Designing a minibinder against a Caldicellulosiruptor cytidylyltransferase

The target was 2-C-methyl-D-erythritol 4-phosphate cytidylyltransferase from Caldicellulosiruptor.

Target sequence: MKTCAILCAAGKGTRFGGNTPKQFLFLKNKMIIEYSLEVFEKSHFIDGIVLLVPQGFEDIARYLKDKFSKVIFWDYGGNERADTVKRGLEILKGECDIVAIHDSARPFITLELLEKLIADVETHFAVAPGILANDTVKFVVDGHIQNTLPRSNICLIQTPQVFKFDLIYRGYEMFKNELFTDDLQYVERLGIKPKIIENSRINFKITTKEDLLIAEAIVEKGYW

Starting binder sequence: SEPDEDTPENRRKRRRAKRLLRAVRKFLRRAKRSGRMTPMAQYIEIAADRWEDLIDGGQPKIAEGWYEFLKYFLERQIKALDDADN

Predicted complex (target, then binder):
Amino acid sequence: MKTCAILCAAGKGTRFGGNTPKQFLFLKNKMIIEYSLEVFEKSHFIDGIVLLVPQGFEDIARYLKDKFSKVIFWDYGGNERADTVKRGLEILKGECDIVAIHDSARPFITLELLEKLIADVETHFAVAPGILANDTVKFVVDGHIQNTLPRSNICLIQTPQVFKFDLIYRGYEMFKNELFTDDLQYVERLGIKPKIIENSRINFKITTKEDLLIAEAIVEKGYW
Amino acid sequence: SEPDEDTPENRRKRRRAKRLLRAVRKFLRRAKRSGRMTPMAQYIEIAADRWEDLIDGGQPKIAEGWYEFLKYFLERQIKALDDADN
Repeated sequence: MKTCAILCAAGKGTRFGGNTPKQFLFLKNKMIIEYSLEVFEKSHFIDGIVLLVPQGFEDIARYLKDKFSKVIFWDYGGNERADTVKRGLEILKGECDIVAIHDSARPFITLELLEKLIADVETHFAVAPGILANDTVKFVVDGHIQNTLPRSNICLIQTPQVFKFDLIYRGYEMFKNELFTDDLQYVERLGIKPKIIENSRINFKITTKEDLLIAEAIVEKGYW
Repeated sequence: SEPDEDTPENRRKRRRAKRLLRAVRKFLRRAKRSGRMTPMAQYIEIAADRWEDLIDGGQPKIAEGWYEFLKYFLERQIKALDDADN
């Protein structure tokens, strides 16, 4: 049983301004992307990592491939996240049985989470971490609240999202004209009900300057 | 953060870092003059600005990880700029 990872690092712009991709900014003494790469590298269950980067950052891709022995391929991502993931899936076709798809802007995954996701995928075919909605959730149209949603049925989804390879590959092939925002949607359209593993808010996606400040504090304390 | 202690090792780290920073700034001036501020060159400028702040703030231990990183990319970017000029 071979398990590979696709690390999505092809995002170009950010709320941080300029042309610098946030996944390459430093937290303390290493880039954001390196934190999750270390977890994939450490795991006894990960056999290979495919790294997808933006145009113009091939030097960083080569640096990461040289530094992390499990990074076996790198390529450019596509225009949308879905195009990036599809490239990773084409590279891995025939090479693995299980694939973990991860956003590089989520540095604070744990080895325990990754290994639980991989273990559960054997039974459930699609597994991802999530957090239950903690605040009241409202449906909003044109700046006006329409109604309150039942938050006990709402989960905020994270990555890594882990799949049987043939399942997610089939989803991407059958719905190739769709631009879904996460990978679970491709298998939902096949009629699969993915399993959620409840996880920590610490596994947030760094999207704003405030998120970067929080991430710096987490690293300073060693709290993940 | 608190500044690092003033030790011979930390003084040597600061001197080495300042030498590399000067080389990075020279590369950036050349890239700007030749109209070749590529995305990677722009990234290096941002990284160097942040790194300089760490050095000037007396934090060479935190800055140490940046040294090997910036040296690696500077060497490759100089070669790329040389190749583009030929």

None of these binders was made or tested, so all structures and binding effects are predictions.

The first trial made the edit Y43W in the binder's second helix, and the predicted hold on the target tightened. Tyrosine had rested against the target's T20, F24, F57 and I60, with a hydrogen bond to the F24 backbone. Tryptophan kept that bond, stayed against F24 and I60, and reached F26 and M31. Its larger ring may have covered this nonpolar patch better in this design, which became the baseline.

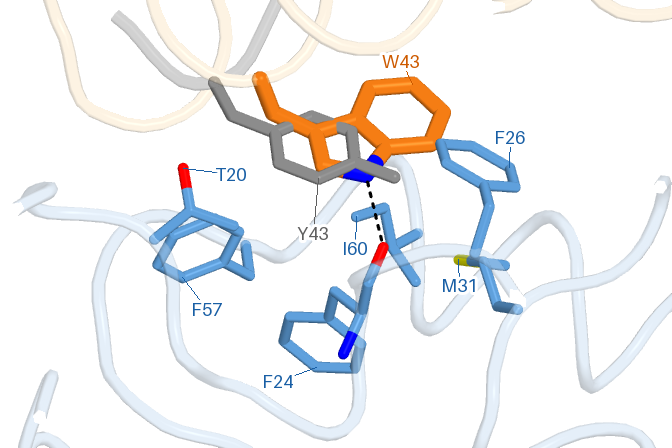
Y43W beside target residues F24, F26, M31 and I60, with the old side chain gray, the new one orange and the target's residues blue. Dashes in these pictures mark polar contacts in a single prediction; only those that persist from model to model count as bonds in the text.

For predicted binding, F69P in the binder's third helix was beneficial. Proline touched the target's F26 and Y63, just as phenylalanine had. Elsewhere, binder W43 gained contact with target F57 and binder W66 regained a hydrogen bond to the target's K28 backbone, although some second-helix contacts were lost. Proline often disrupts helices, but here its compact ring may have let the neighbors settle better. The edit joined the baseline.

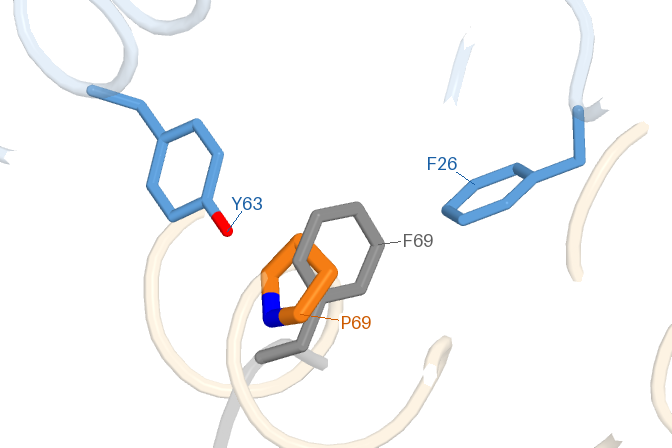
F69P with target residues F26 and Y63.

The modelled interaction of the M40F variant kept about the strength of the baseline. Both side chains lay against the target's F57, D59 and I60, suggesting that either large hydrophobic residue could fill this second-helix position. Methionine stayed.

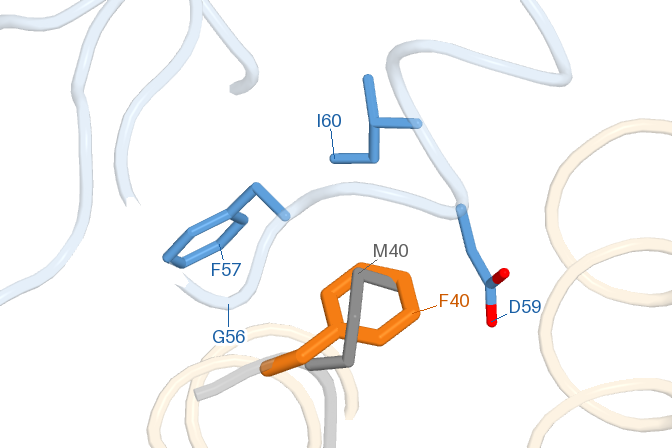
M40F near target residues G56, F57, D59 and I60.

P39Y, one position earlier in the binder, left predicted binding essentially as it was. Tyrosine preserved proline's contacts with the target's loop residues G56 and F57 and added N19. The extra reach brought no clear benefit, and the edit was dropped.

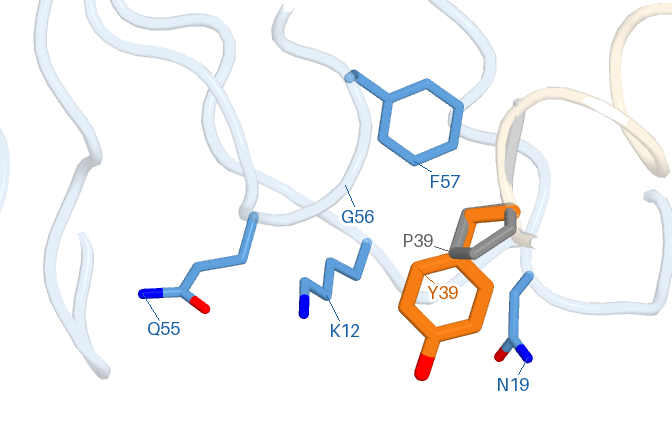
P39Y alongside target residues N19, G56 and F57.

With Y72D in the third helix, the binder's computed hold loosened sharply. Tyrosine had leaned on the target's Y63 and hydrogen-bonded to its D66, whereas aspartate made no lasting contact. Binder P69 also lost touch with target F26. Removing a ring and placing a negative charge near an acidic residue could both have hurt. The baseline kept Y72.

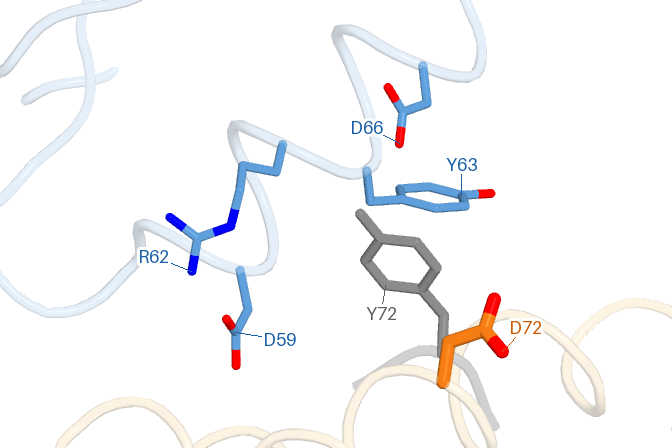
Y72D with target residues D59, R62, Y63 and D66.

The edit I62V, also in the third helix, was predicted to be neutral for binding. Isoleucine had touched the target's loop at K28 and N29, while the shorter valine reached only K28. The N29 contact apparently mattered little, and the baseline did not change.

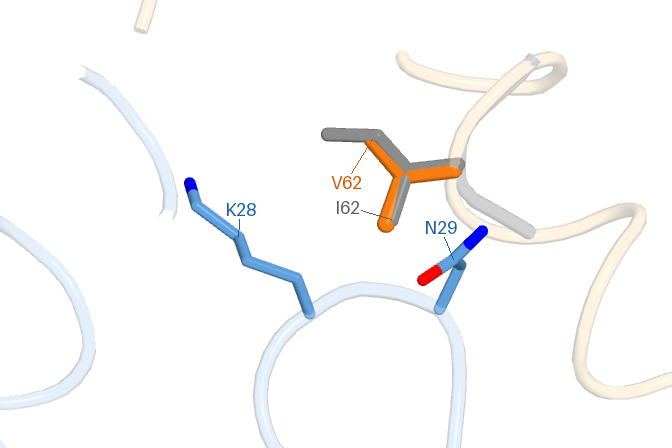
I62V beside target residues K28 and N29.

The P69W variant lost a great deal of predicted binding strength against the baseline. Tryptophan still met the target's F26 and Y63, but binder W43 lost target F57, while binder I46 and A47 regained contacts they had made before proline arrived. This partial reversal suggests that a bulky residue at 69 seated the binder less favorably. Proline was retained.

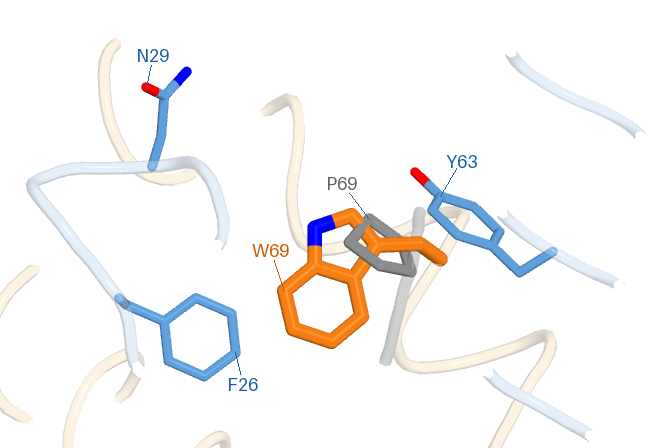
P69W near target residues F26, N29 and Y63.

R76E in the binder's third helix left computed binding about the same. Arginine had lain against the target's D59, and glutamate put a like charge close to that aspartate. Repulsion would have been a reasonable guess, so the contacts do not explain the tolerance. Arginine stayed.

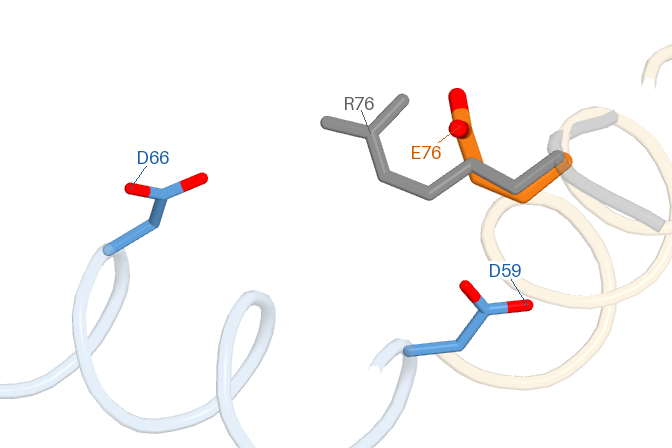
R76E with target residues D59 and D66.

With G65W, the predicted grip on the target weakened. Glycine, in the third helix, had only grazed the target's F26 and N29. Tryptophan settled against N29, but binder P69 lost target F26 and binder R76 lost target D59. The added bulk may have propped the helix away from the surface, and the edit was discarded.

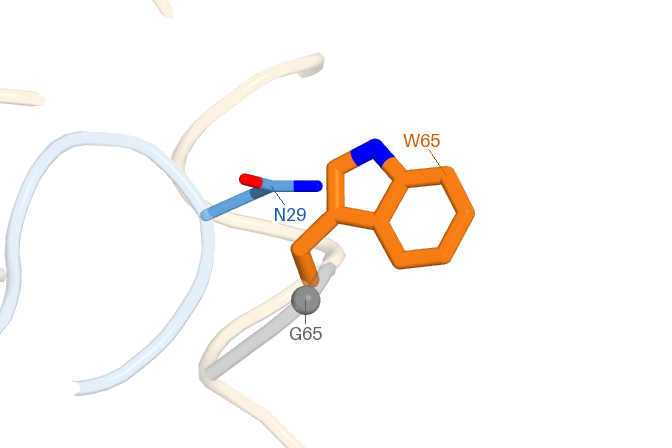
G65W next to target residue N29.

For modelled binding, Y72L was neutral. Leucine maintained the packing against the target's Y63 but gave up the hydrogen bond to its D66. Read alongside Y72D, this suggests that nonpolar contact with Y63 mattered more than the bond. Tyrosine remained in the baseline.

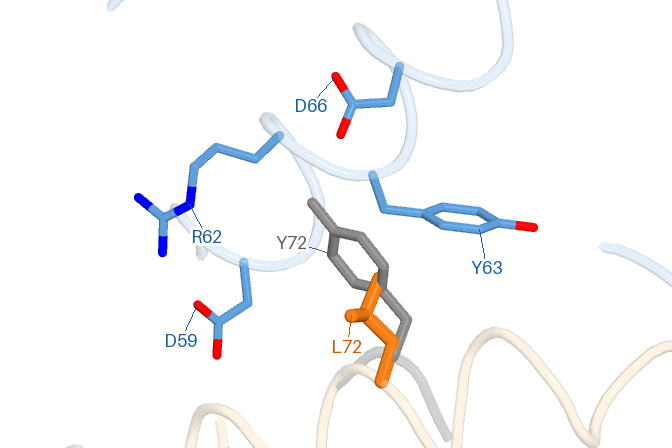
Y72L alongside target residues D59, R62, Y63 and D66.

The variant combining M40R, I62V and Q77E fell far below the baseline in predicted binding and was set aside. It could not be placed reliably on the target, so its contacts are unknown. I62V had been tolerated alone, which casts suspicion on the other edits. Arginine brought charge to a position that had faced the target's F57 and I60, and glutamate replaced a hydrogen-bond partner of the target's acidic D59. The trial could not separate these effects.

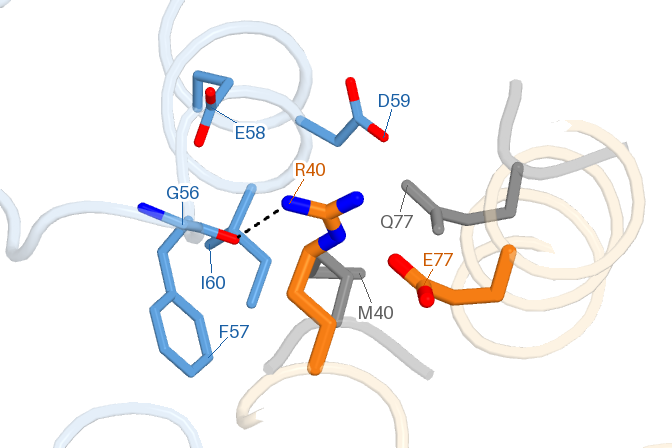
M40R and Q77E with target residues F57, E58, D59 and I60.

W43Y, which restored the binder's starting residue, strengthened predicted binding. Tyrosine kept the hydrogen bond to the target's F24 backbone and the contacts with T20, F24, F57 and I60, while giving up F26 and M31. Those contacts do not explain the gain. Tryptophan had been favored when the binder carried F69, and tyrosine was favored with P69, so the two positions appear to be coupled. The new baseline carried Y43 and P69.

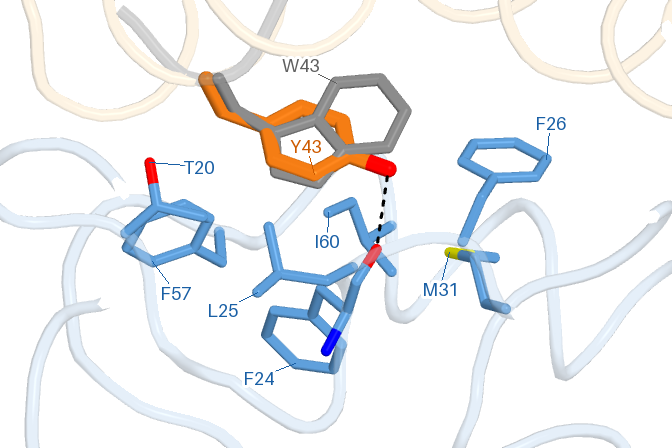
W43Y among target residues T20, F24, F26, M31, F57 and I60.

With V24I in the first helix, the binder's expected hold was about unchanged. Neither valine nor isoleucine made a persistent contact with the target, which fits the lack of effect. The baseline kept valine.

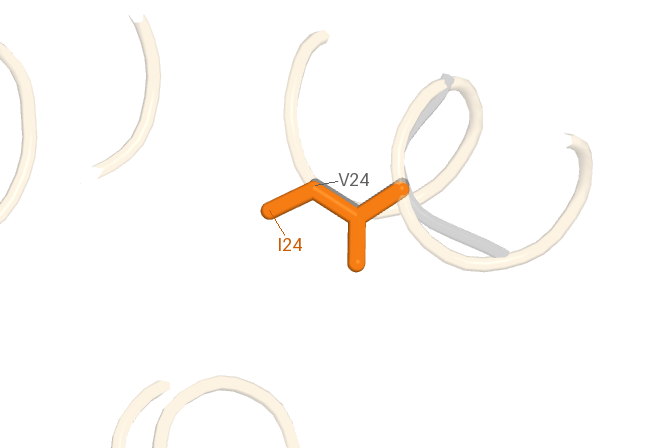
V24I in the binder, with no target residue near enough to draw.

I46D in the second helix was neutral for predicted binding. Isoleucine had touched the target's G17, and aspartate instead formed a hydrogen bond to nearby T20. This target loop seemed to accept either a nonpolar or a polar partner. The edit was not carried forward.

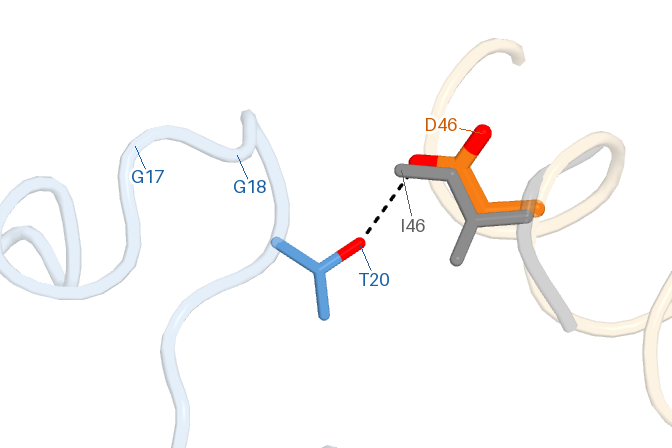
I46D beside target residues G17, G18 and T20.

The computed interaction of the M40S variant was far weaker than that of the baseline. Serine hydrogen-bonded to the target's G56 backbone but lost methionine's packing against D59 and I60. Since phenylalanine had been tolerated here, the likely problem was the loss of hydrophobic bulk, which the new bond did not repay. Methionine was kept.

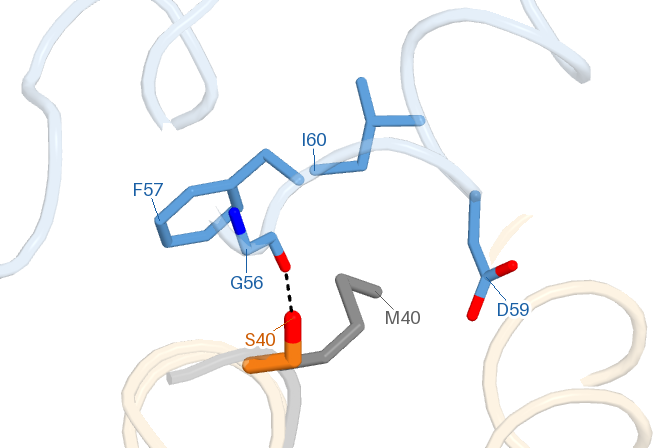
M40S near target residues G56, F57, D59 and I60.

Together, V24I, P60I and W66F in the binder strengthened predicted binding, and all were kept. Binder positions 24 and 60 had no stable target contact before or after. At position 66 in the third helix, phenylalanine stayed against the target's F26 but lost tryptophan's contact with N29 and its hydrogen bond to the K28 backbone. Meanwhile, binder I46 gained target T20 and binder A47 gained target F26. V24I had been neutral alone and the others were never tried separately, so the credit belongs to the combination.

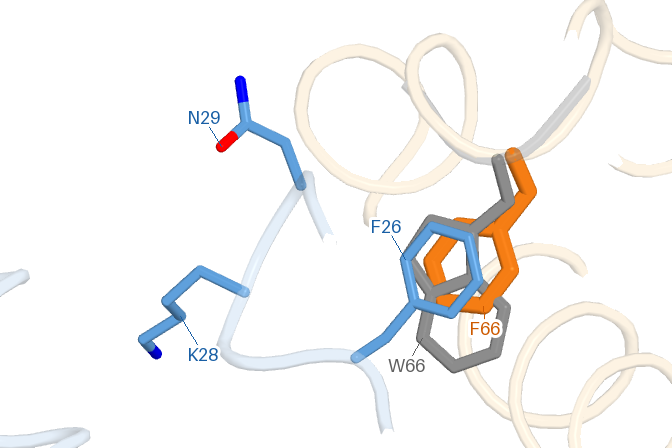
W66F with target residues F26, K28 and N29.

That variant was the best design overall. It differed from the start by V24I, P60I, W66F and F69P, and it was predicted to bind far better, through a confidently modelled interface.

Final binder sequence: SEPDEDTPENRRKRRRAKRLLRAIRKFLRRAKRSGRMTPMAQYIEIAADRWEDLIDGGQIKIAEGFYEPLKYFLERQIKALDDADN

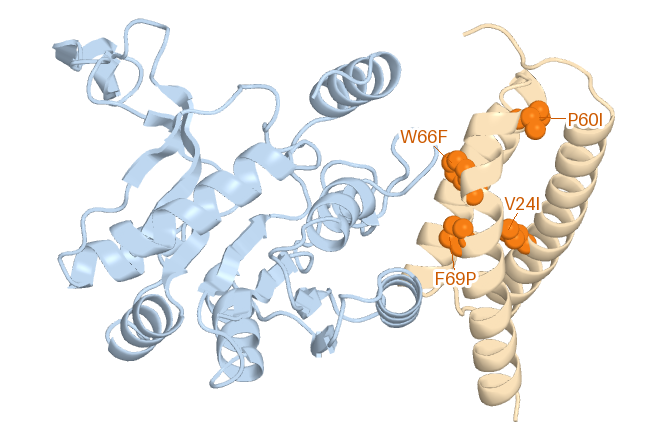
The final complex, with the target pale blue, the binder pale orange and the side chains that differ from the start shown as orange spheres.

The predictions favored a binder whose second and third helices covered the target's nonpolar surface around F24, F26, F57, I60 and Y63. Binder position 40 needed a large hydrophobic side chain, such as methionine or phenylalanine. Position 43 suited an aromatic residue able to hydrogen-bond to the target's F24 backbone, with tyrosine preferred once compact proline occupied position 69. Position 72 did well with tyrosine or leucine against target Y63. In the best design, binder F66 lay on target F26, binder F73 covered target D59, I60 and Y63, and binder Q77 hydrogen-bonded to target D59, though none of these positions was varied alone.

Binder positions 39, 46, 62 and 76 tolerated the single edits tried. The predictions argued against a small polar residue at 40, aspartate at 72, bulky rings at 65 or 69 and, less certainly, introducing charges at 40 and 77 together.